# Designing a minibinder for a DUF2155 domain-containing protein

The target is a DUF2155 domain-containing protein from Alphaproteobacteria.

Target sequence: MTFDSLLSNEIIKGEGIVLRVLNKITTQKVYIVMPLSQKLELDNSEIIIYSCLRIENEGIPDEIALMKHTRRNENKSKDFLGWIFRSSKYLNSPTNPIFDFKLEECLIKDPIFMKELRTYQK

Starting binder: MEKEVSEIVESNGKKFRVTAVKNEDGEEYFVIRRIPSEDDDDDLYFKAVFPLPDDLDDALIDFVAELFGGLEADILKALAKRLAKALQ

Here is the predicted structure of the unmutated complex.
Amino acid sequence: MTFDSLLSNEIIKGEGIVLRVLNKITTQKVYIVMPLSQKLELDNSEIIIYSCLRIENEGIPDEIALMKHTRRNENKSKDFLGWIFRSSKYLNSPTNPIFDFKLEECLIKDPIFMKELRTYQK
Amino acid sequence: MEKEVSEIVESNGKKFRVTAVKNEDGEEYFVIRRIPSEDDDDDLYFKAVFPLPDDLDDALIDFVAELFGGLEADILKALAKRLAKALQ
């Protein structure tokens, strides 16, 4: 997927995100449901999702999110600011010694007002 | 029929709502939300969703408590056991 592809496809702006947080040491997973621009504070880092876009392509739609990941007490040159992709777990992700982050879903509606939740893992 | 049982707890000066849910498909899970204070407007709101295990997994509970900062794991473990039982 390229920016040229974004210009040729329908883009739907979301109001929230489902972010999978994996503890790489214990292999435990938690799914965080939050609105955009909310700060998620982890023990060693902070995360903000500024944008979450659903891109309607031929076939299976993809989603991308603009993530800022800041490690606590670290030099700002190690901050991550970039797009993460639902379709590729290896493309462009922050480095964190404890946690791994995955875009699970862009939410079209603000999750504060959602009545229904679901499990994201069986 | 969806069922849910929730309780608000205070830990280290912060409030959390923990809800045990059984959805229409019979899936059981927890939802934890930090309840914002006047100083915690939009910057601190989020929800965590994780499955309700048949036996509570201490490692999972420790991880969830760690995510929320200020929510002590012993408090969460006791509450999760109580809510899971009440959901039955």

Every structure and binding outcome described here is computed, and none comes from a measurement.

## The binder's helix and loops

The variant carrying leucine 60 to asparagine and leucine 67 to tryptophan seems, by prediction, to bind far less strongly than the starting design. Originally, the binder's helix rests Leu60 against target Gln28 and Leu67 against target Val30. The variant cannot be placed reliably, so lost nonpolar contact and added bulk are both possible causes.

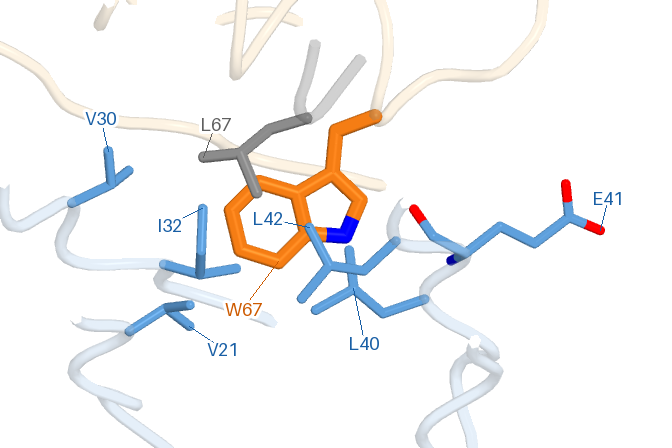
Leucine 67 to tryptophan near target Val30, Ile32 and Leu42, with the old side chain gray, the new one orange and target residues blue. Dashes in these pictures mark polar contacts in a single prediction; some don't hold up in repeat predictions, and the text doesn't count them.

When aspartate 42 to isoleucine and alanine 59 to phenylalanine enter the binder, predicted affinity falls. Binder Asp42 and Ala59 only graze target Gln38 and Gln28, respectively. Both replacements put greasy groups near polar residues, which may be unfavorable, but no dependable complex emerges to show it.

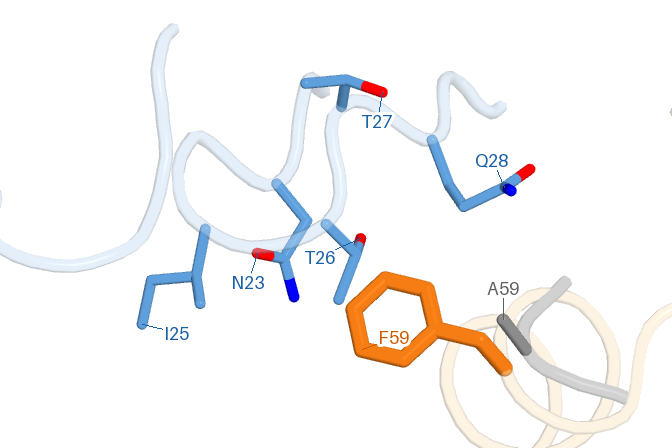
Alanine 59 to phenylalanine, overlaid on the earlier pose near target Thr26 and Gln28.

Tyrosine 45 to phenylalanine with phenylalanine 63 to leucine leaves predicted binding about where it was. Binder Phe45 keeps the backbone hydrogen bond to target Gln38 and the contact with Ile112, and adds target Pro35 and Pro111. Binder Leu63 retains target Val30 and Phe99, among others, but loses Val21 and Asn23. Gain and loss may cancel, and the starting design remains the running best.

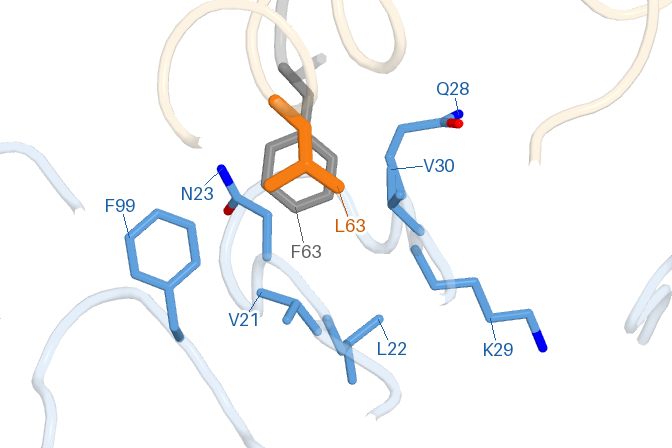
Phenylalanine 63 to leucine among target Val21, Asn23, Val30 and Phe99.

## The paired strands and their flanks

The variant with arginine 33 to tyrosine and alanine 48 to valine is predicted to bind more strongly than the running best. Binder position 33 makes no lasting contact with either side chain. At binder position 48, alanine hardly reaches the target, whereas valine settles against target Val30 and Ile32. Valine suits a strand and adds nonpolar surface, a plausible but untested source of the gain. Both substitutions are carried forward.

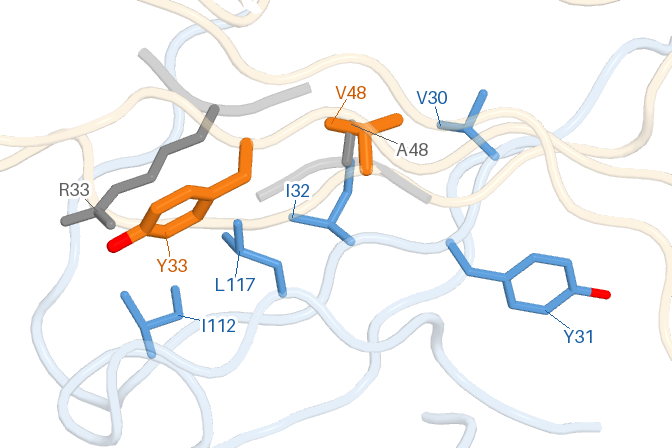
Alanine 48 to valine and arginine 33 to tyrosine, with target Val30, Ile32 and Ile112.

With glutamate 66 to valine in the binder, predicted affinity holds. Binder Glu66 lies against target Asp43, and valine gives up both that contact and the closeness of like charges. The two effects may offset each other, and the substitution is not kept.

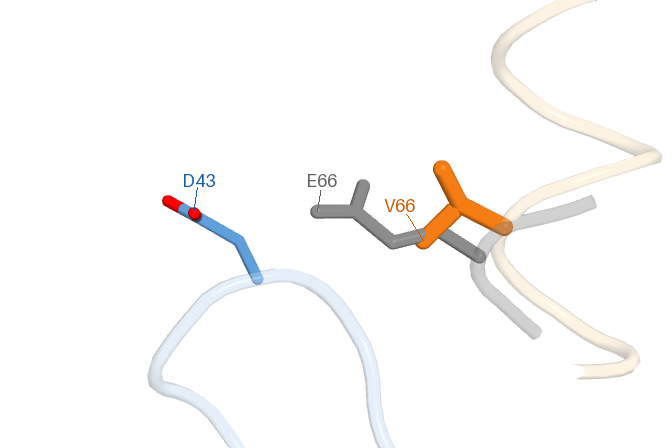
Glutamate 66 to valine beside target Asp43.

Tyrosine 29 to leucine with phenylalanine 46 to lysine impairs predicted binding. Binder Leu29 still meets target Thr119, as the tyrosine does. Binder Phe46 covers target Ile32, Met34, Gln38 and Leu40, of which lysine keeps only Leu40. A flexible, charged chain is probably a poor cover for this largely hydrophobic patch.

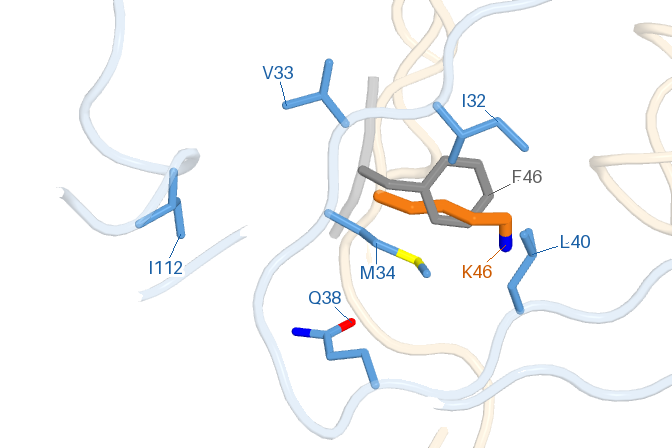
Phenylalanine 46 to lysine near target Ile32, Met34 and Leu40.

The variant combining tyrosine 45 to isoleucine and phenylalanine 63 to tyrosine appears in the model to bind far less strongly than the running best. Beforehand, binder Tyr45 leans on target Ile112, and binder Phe63 on target Val21, Val30 and Phe99. Afterward, the arrangement is uncertain. Burying a hydroxyl among hydrophobic residues could be costly, as could removing the loop's aromatic ring.

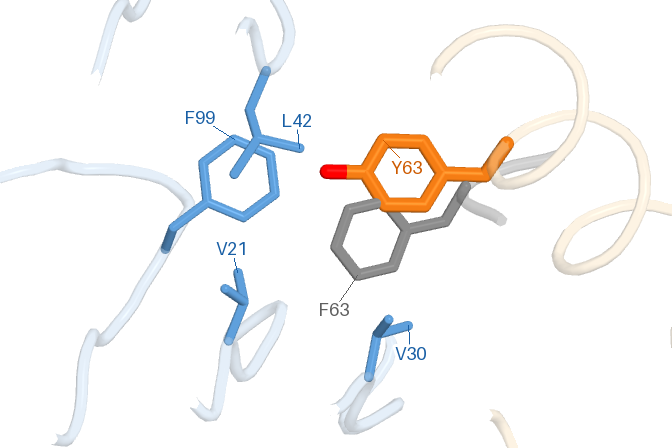
Phenylalanine 63 to tyrosine among target Val21, Val30, Leu42 and Phe99.

When tyrosine 33 to arginine and lysine 47 to methionine go into the binder, predicted affinity rises. The restored Arg33 brushes target Pro111 and Ile112, where tyrosine has no regular partner. Binder Met47 preserves the backbone hydrogen bond to target Val33 and also lies against that residue, which an uncharged sulfur-containing chain may do better than lysine. Binder Tyr29 gains contact with target Leu117 too. This pair joins the running best.

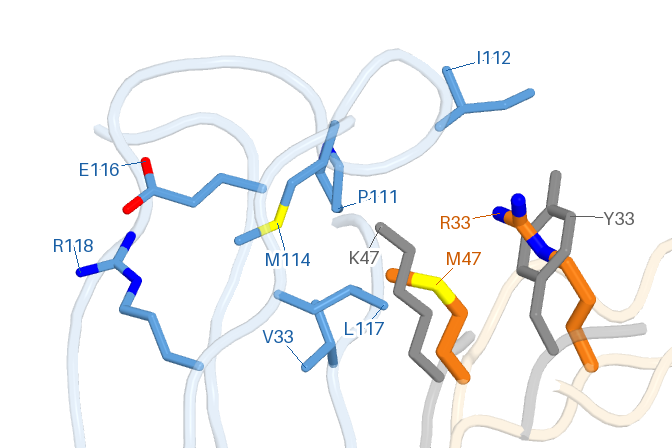
Lysine 47 to methionine and tyrosine 33 to arginine, with target Val33, Pro111, Ile112 and Leu117.

## The helix face and the strand beside it

Aspartate 57 to glutamate with leucine 60 to asparagine weakens predicted binding. Binder Asp57 hydrogen-bonds to target Gln28, and the longer glutamate does not, despite its identical charge. Binder Asn60 only skims the same glutamine, on which leucine rests. A new backbone hydrogen bond from binder Ala59 to that residue apparently does not compensate.

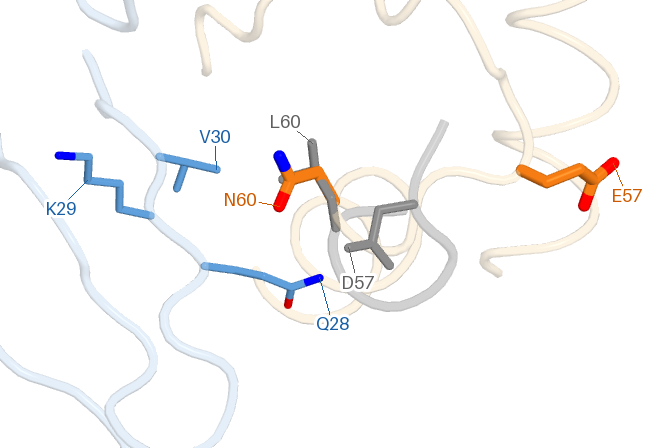
Aspartate 57 to glutamate and leucine 60 to asparagine near target Gln28.

The leucine 67 to phenylalanine variant is expected to bind more strongly than the running best. Binder Leu67 touches target Ile32 and Leu42, while phenylalanine keeps these and reaches Val21, Val30 and Leu40. The broad nonpolar ring seems to fill a hydrophobic hollow that leucine only partly occupies. Made alone, this substitution accounts for the gain, and it is carried forward.

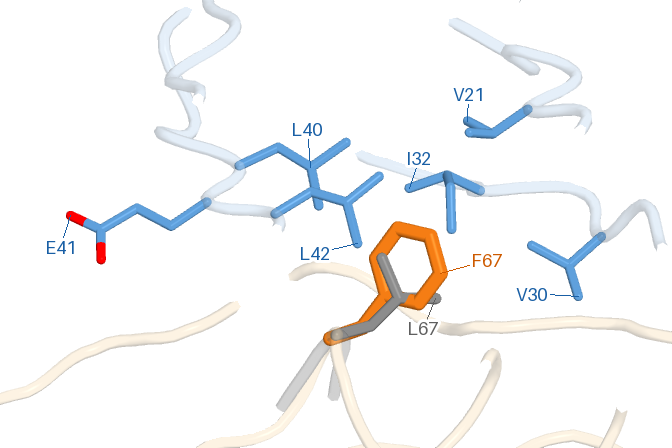
Leucine 67 to phenylalanine among target Val21, Val30, Ile32, Leu40 and Leu42.

Once methionine 47 to leucine and alanine 59 to histidine are introduced, predicted affinity falls sharply. Binder Leu47 keeps methionine's contacts with target Val33 and Leu117, and binder His59 keeps alanine's with target Thr26. Some contacts made by binder Tyr45, Phe46 and Phe63 disappear, but the contacts do not readily explain so large a drop.

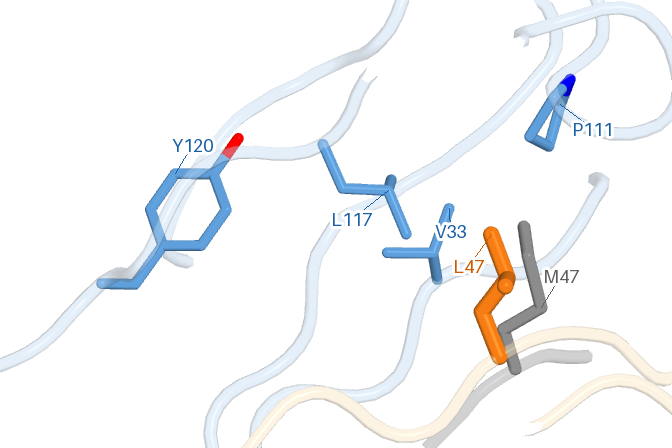
Methionine 47 to leucine near target Val33 and Leu117.

Valine 49 to phenylalanine with phenylalanine 63 to histidine severely impairs predicted binding. In the running best, binder Val49 pairs its backbone with target Tyr31, and binder Phe63 spans a surface including target Val21, Val30, Leu42 and Phe99. The variant finds no convincing placement. A bulky ring might disturb the strand pairing, or polar histidine might suit the hydrophobic surface poorly.

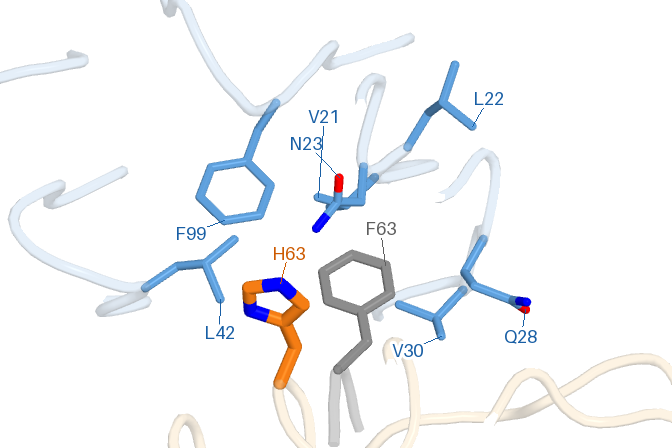
Phenylalanine 63 to histidine, overlaid on the earlier pose near target Val21, Val30 and Phe99.

## The rim and the hydrophobic center

The variant bearing tyrosine 29 to phenylalanine and leucine 44 to glutamine seems, in the computation, to bind more strongly than the running best. Binder Tyr29 by now touches target Gln121, whereas phenylalanine lies along Leu117, Arg118 and Thr119. Shedding the hydroxyl may let the ring sit closer to this loop. Binder position 44 is marginal to target Gln38 with either residue, and binder Glu66 gains a hydrogen bond to the backbone of target Asp43. Both substitutions are kept, their separate effects unknown.

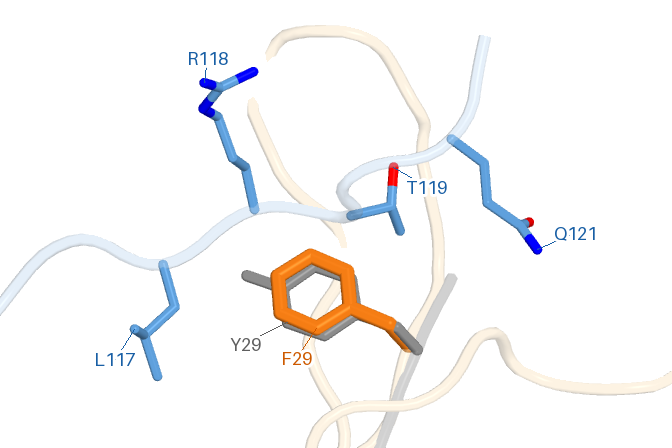
Tyrosine 29 to phenylalanine beside target Leu117, Arg118, Thr119 and Gln121.

When the binder takes valine 31 to isoleucine and phenylalanine 63 to leucine, predicted affinity drops steeply. Binder Ile31 meets target Leu117 just as valine does. Binder Leu63, however, retains only target Phe99 from the ring's wide footprint. Leucine was tolerated here earlier, so any cost probably depends on the surrounding residues or the accompanying substitution.

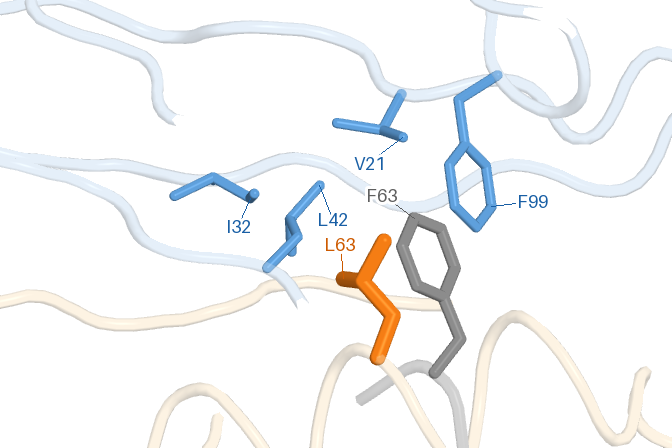
Phenylalanine 63 to leucine near target Val21, Leu42 and Phe99, with the old binder overlaid on the new pose.

Glutamine 44 to glycine with aspartate 57 to leucine greatly weakens predicted binding. Binder position 44 still only grazes target Gln38, but binder Leu57 cannot make aspartate's hydrogen bond to target Gln28. The binder also sits differently, and its Asp43 loses a backbone hydrogen bond to target Gln38. A lost polar anchor and a more flexible loop could both contribute.

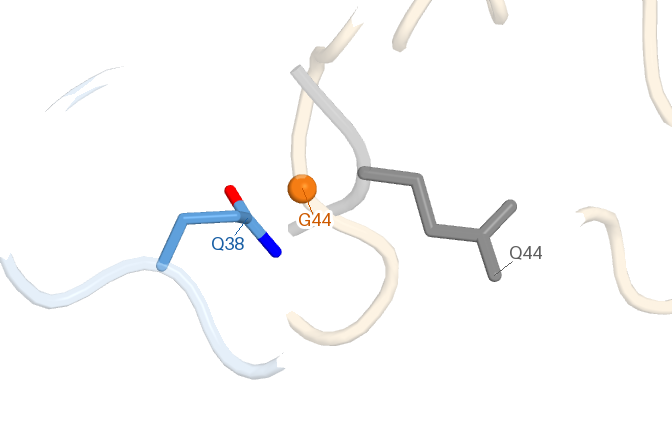
Glutamine 44 to glycine beside target Gln38.

The phenylalanine 67 to tryptophan variant is predicted to bind less strongly than the running best. The larger ring touches the same target residues, while binder Phe46 loses target Gln38 and binder Phe50 loses target Val30. Tryptophan may slightly overfill the hollow and displace its neighbors, which would also fit the earlier variant containing it.

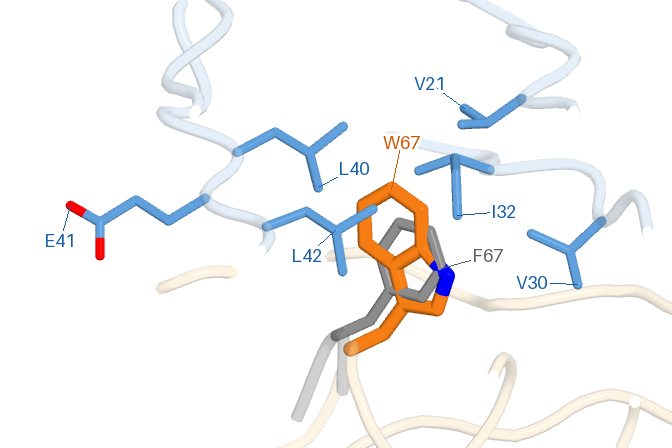
Phenylalanine 67 to tryptophan among target Val21, Val30, Ile32, Leu40 and Leu42.

With glutamate 27 to glutamine and phenylalanine 67 to histidine in place, predicted affinity falls a long way. Binder Gln27 keeps glutamate's contact with target Thr119. Binder His67 leaves the hydrophobic hollow, hydrogen-bonding to target Asp43 and touching Phe99 instead. The new polar bonds seem a poor exchange for buried nonpolar surface.

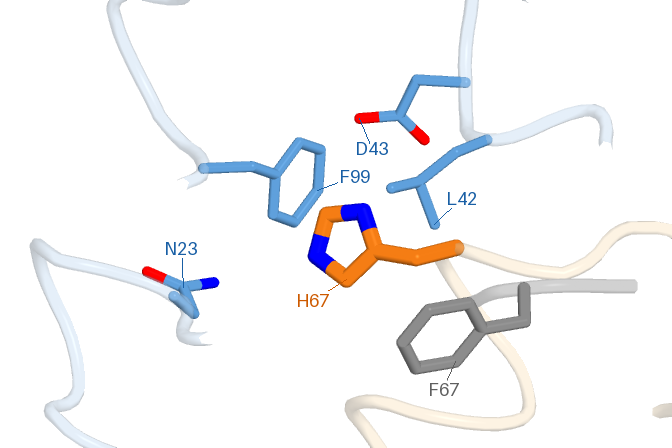
Phenylalanine 67 to histidine near target Leu42, Asp43 and Phe99, with the old binder overlaid on the new pose.

Glutamate 27 to lysine with leucine 60 to phenylalanine does great harm to predicted binding. Binder Phe60 keeps target Gln28 and adds Val30. Binder Lys27, though, leaves target Thr119 and hovers near Gln121 and Lys122, while binder Phe29 and Val31 both lose target Leu117. The reversed charge may repel the target's tail, although the added bulk in the helix could also be responsible.

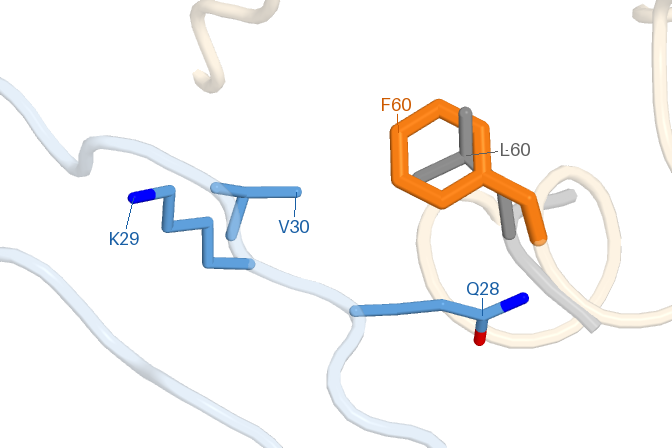
Leucine 60 to phenylalanine near target Gln28, Lys29 and Val30.

The variant with arginine 33 to glutamate and valine 48 to arginine is expected to bind far less strongly than the running best. Binder Arg33 has only fleeting contact with target Ile112, whereas binder Val48 nestles against target Val30 and Ile32. No trustworthy complex is obtained, but forcing a long, charged side chain into the valine's nonpolar site is a likely problem.

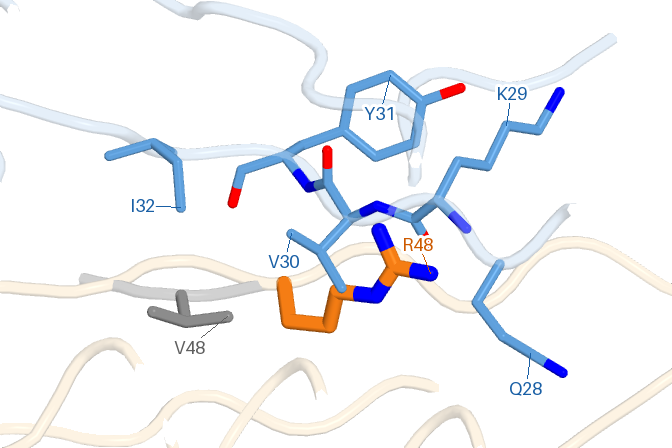
Valine 48 to arginine, overlaid on the earlier pose near target Val30 and Ile32.

## What the target favors

The best design overall carries tyrosine 29 to phenylalanine, leucine 44 to glutamine, lysine 47 to methionine, alanine 48 to valine and leucine 67 to phenylalanine. It is predicted to bind far more strongly than the starting design, with a confidently modelled interface.

Final binder: MEKEVSEIVESNGKKFRVTAVKNEDGEEFFVIRRIPSEDDDDDQYFMVVFPLPDDLDDALIDFVAEFFGGLEADILKALAKRLAKALQ

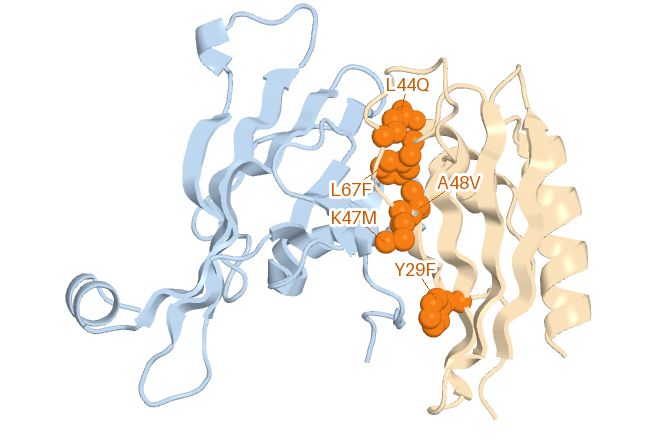
The final complex, with the target pale blue, the binder pale orange and side chains that differ from the start as orange spheres.

The predictions favor a binder strand whose positions 47 and 49 pair through the backbone with target Val33 and Tyr31, supported by methionine at 47 and valine at 48. Beside it, they favor phenylalanines at binder positions 46, 63 and 67, covering the hydrophobic surface formed by target Val21, Val30, Ile32, Met34, Leu40, Leu42 and Phe99. The evidence is clearest at 67, where phenylalanine outperforms both leucine and tryptophan in single substitutions.

At the rim, the favored binder has aromatic rings at 29 for the target's Leu117 loop and at 45 for target Pro35 and Ile112, with Asp57 and Leu60 meeting target Gln28. Binder position 66 tolerates either glutamate or valine. The predictions argue against charged or polar groups in the hydrophobic center, excess bulk at binder positions 59, 60 and 67, and a positive charge at 27, although most of these warnings rest on paired substitutions.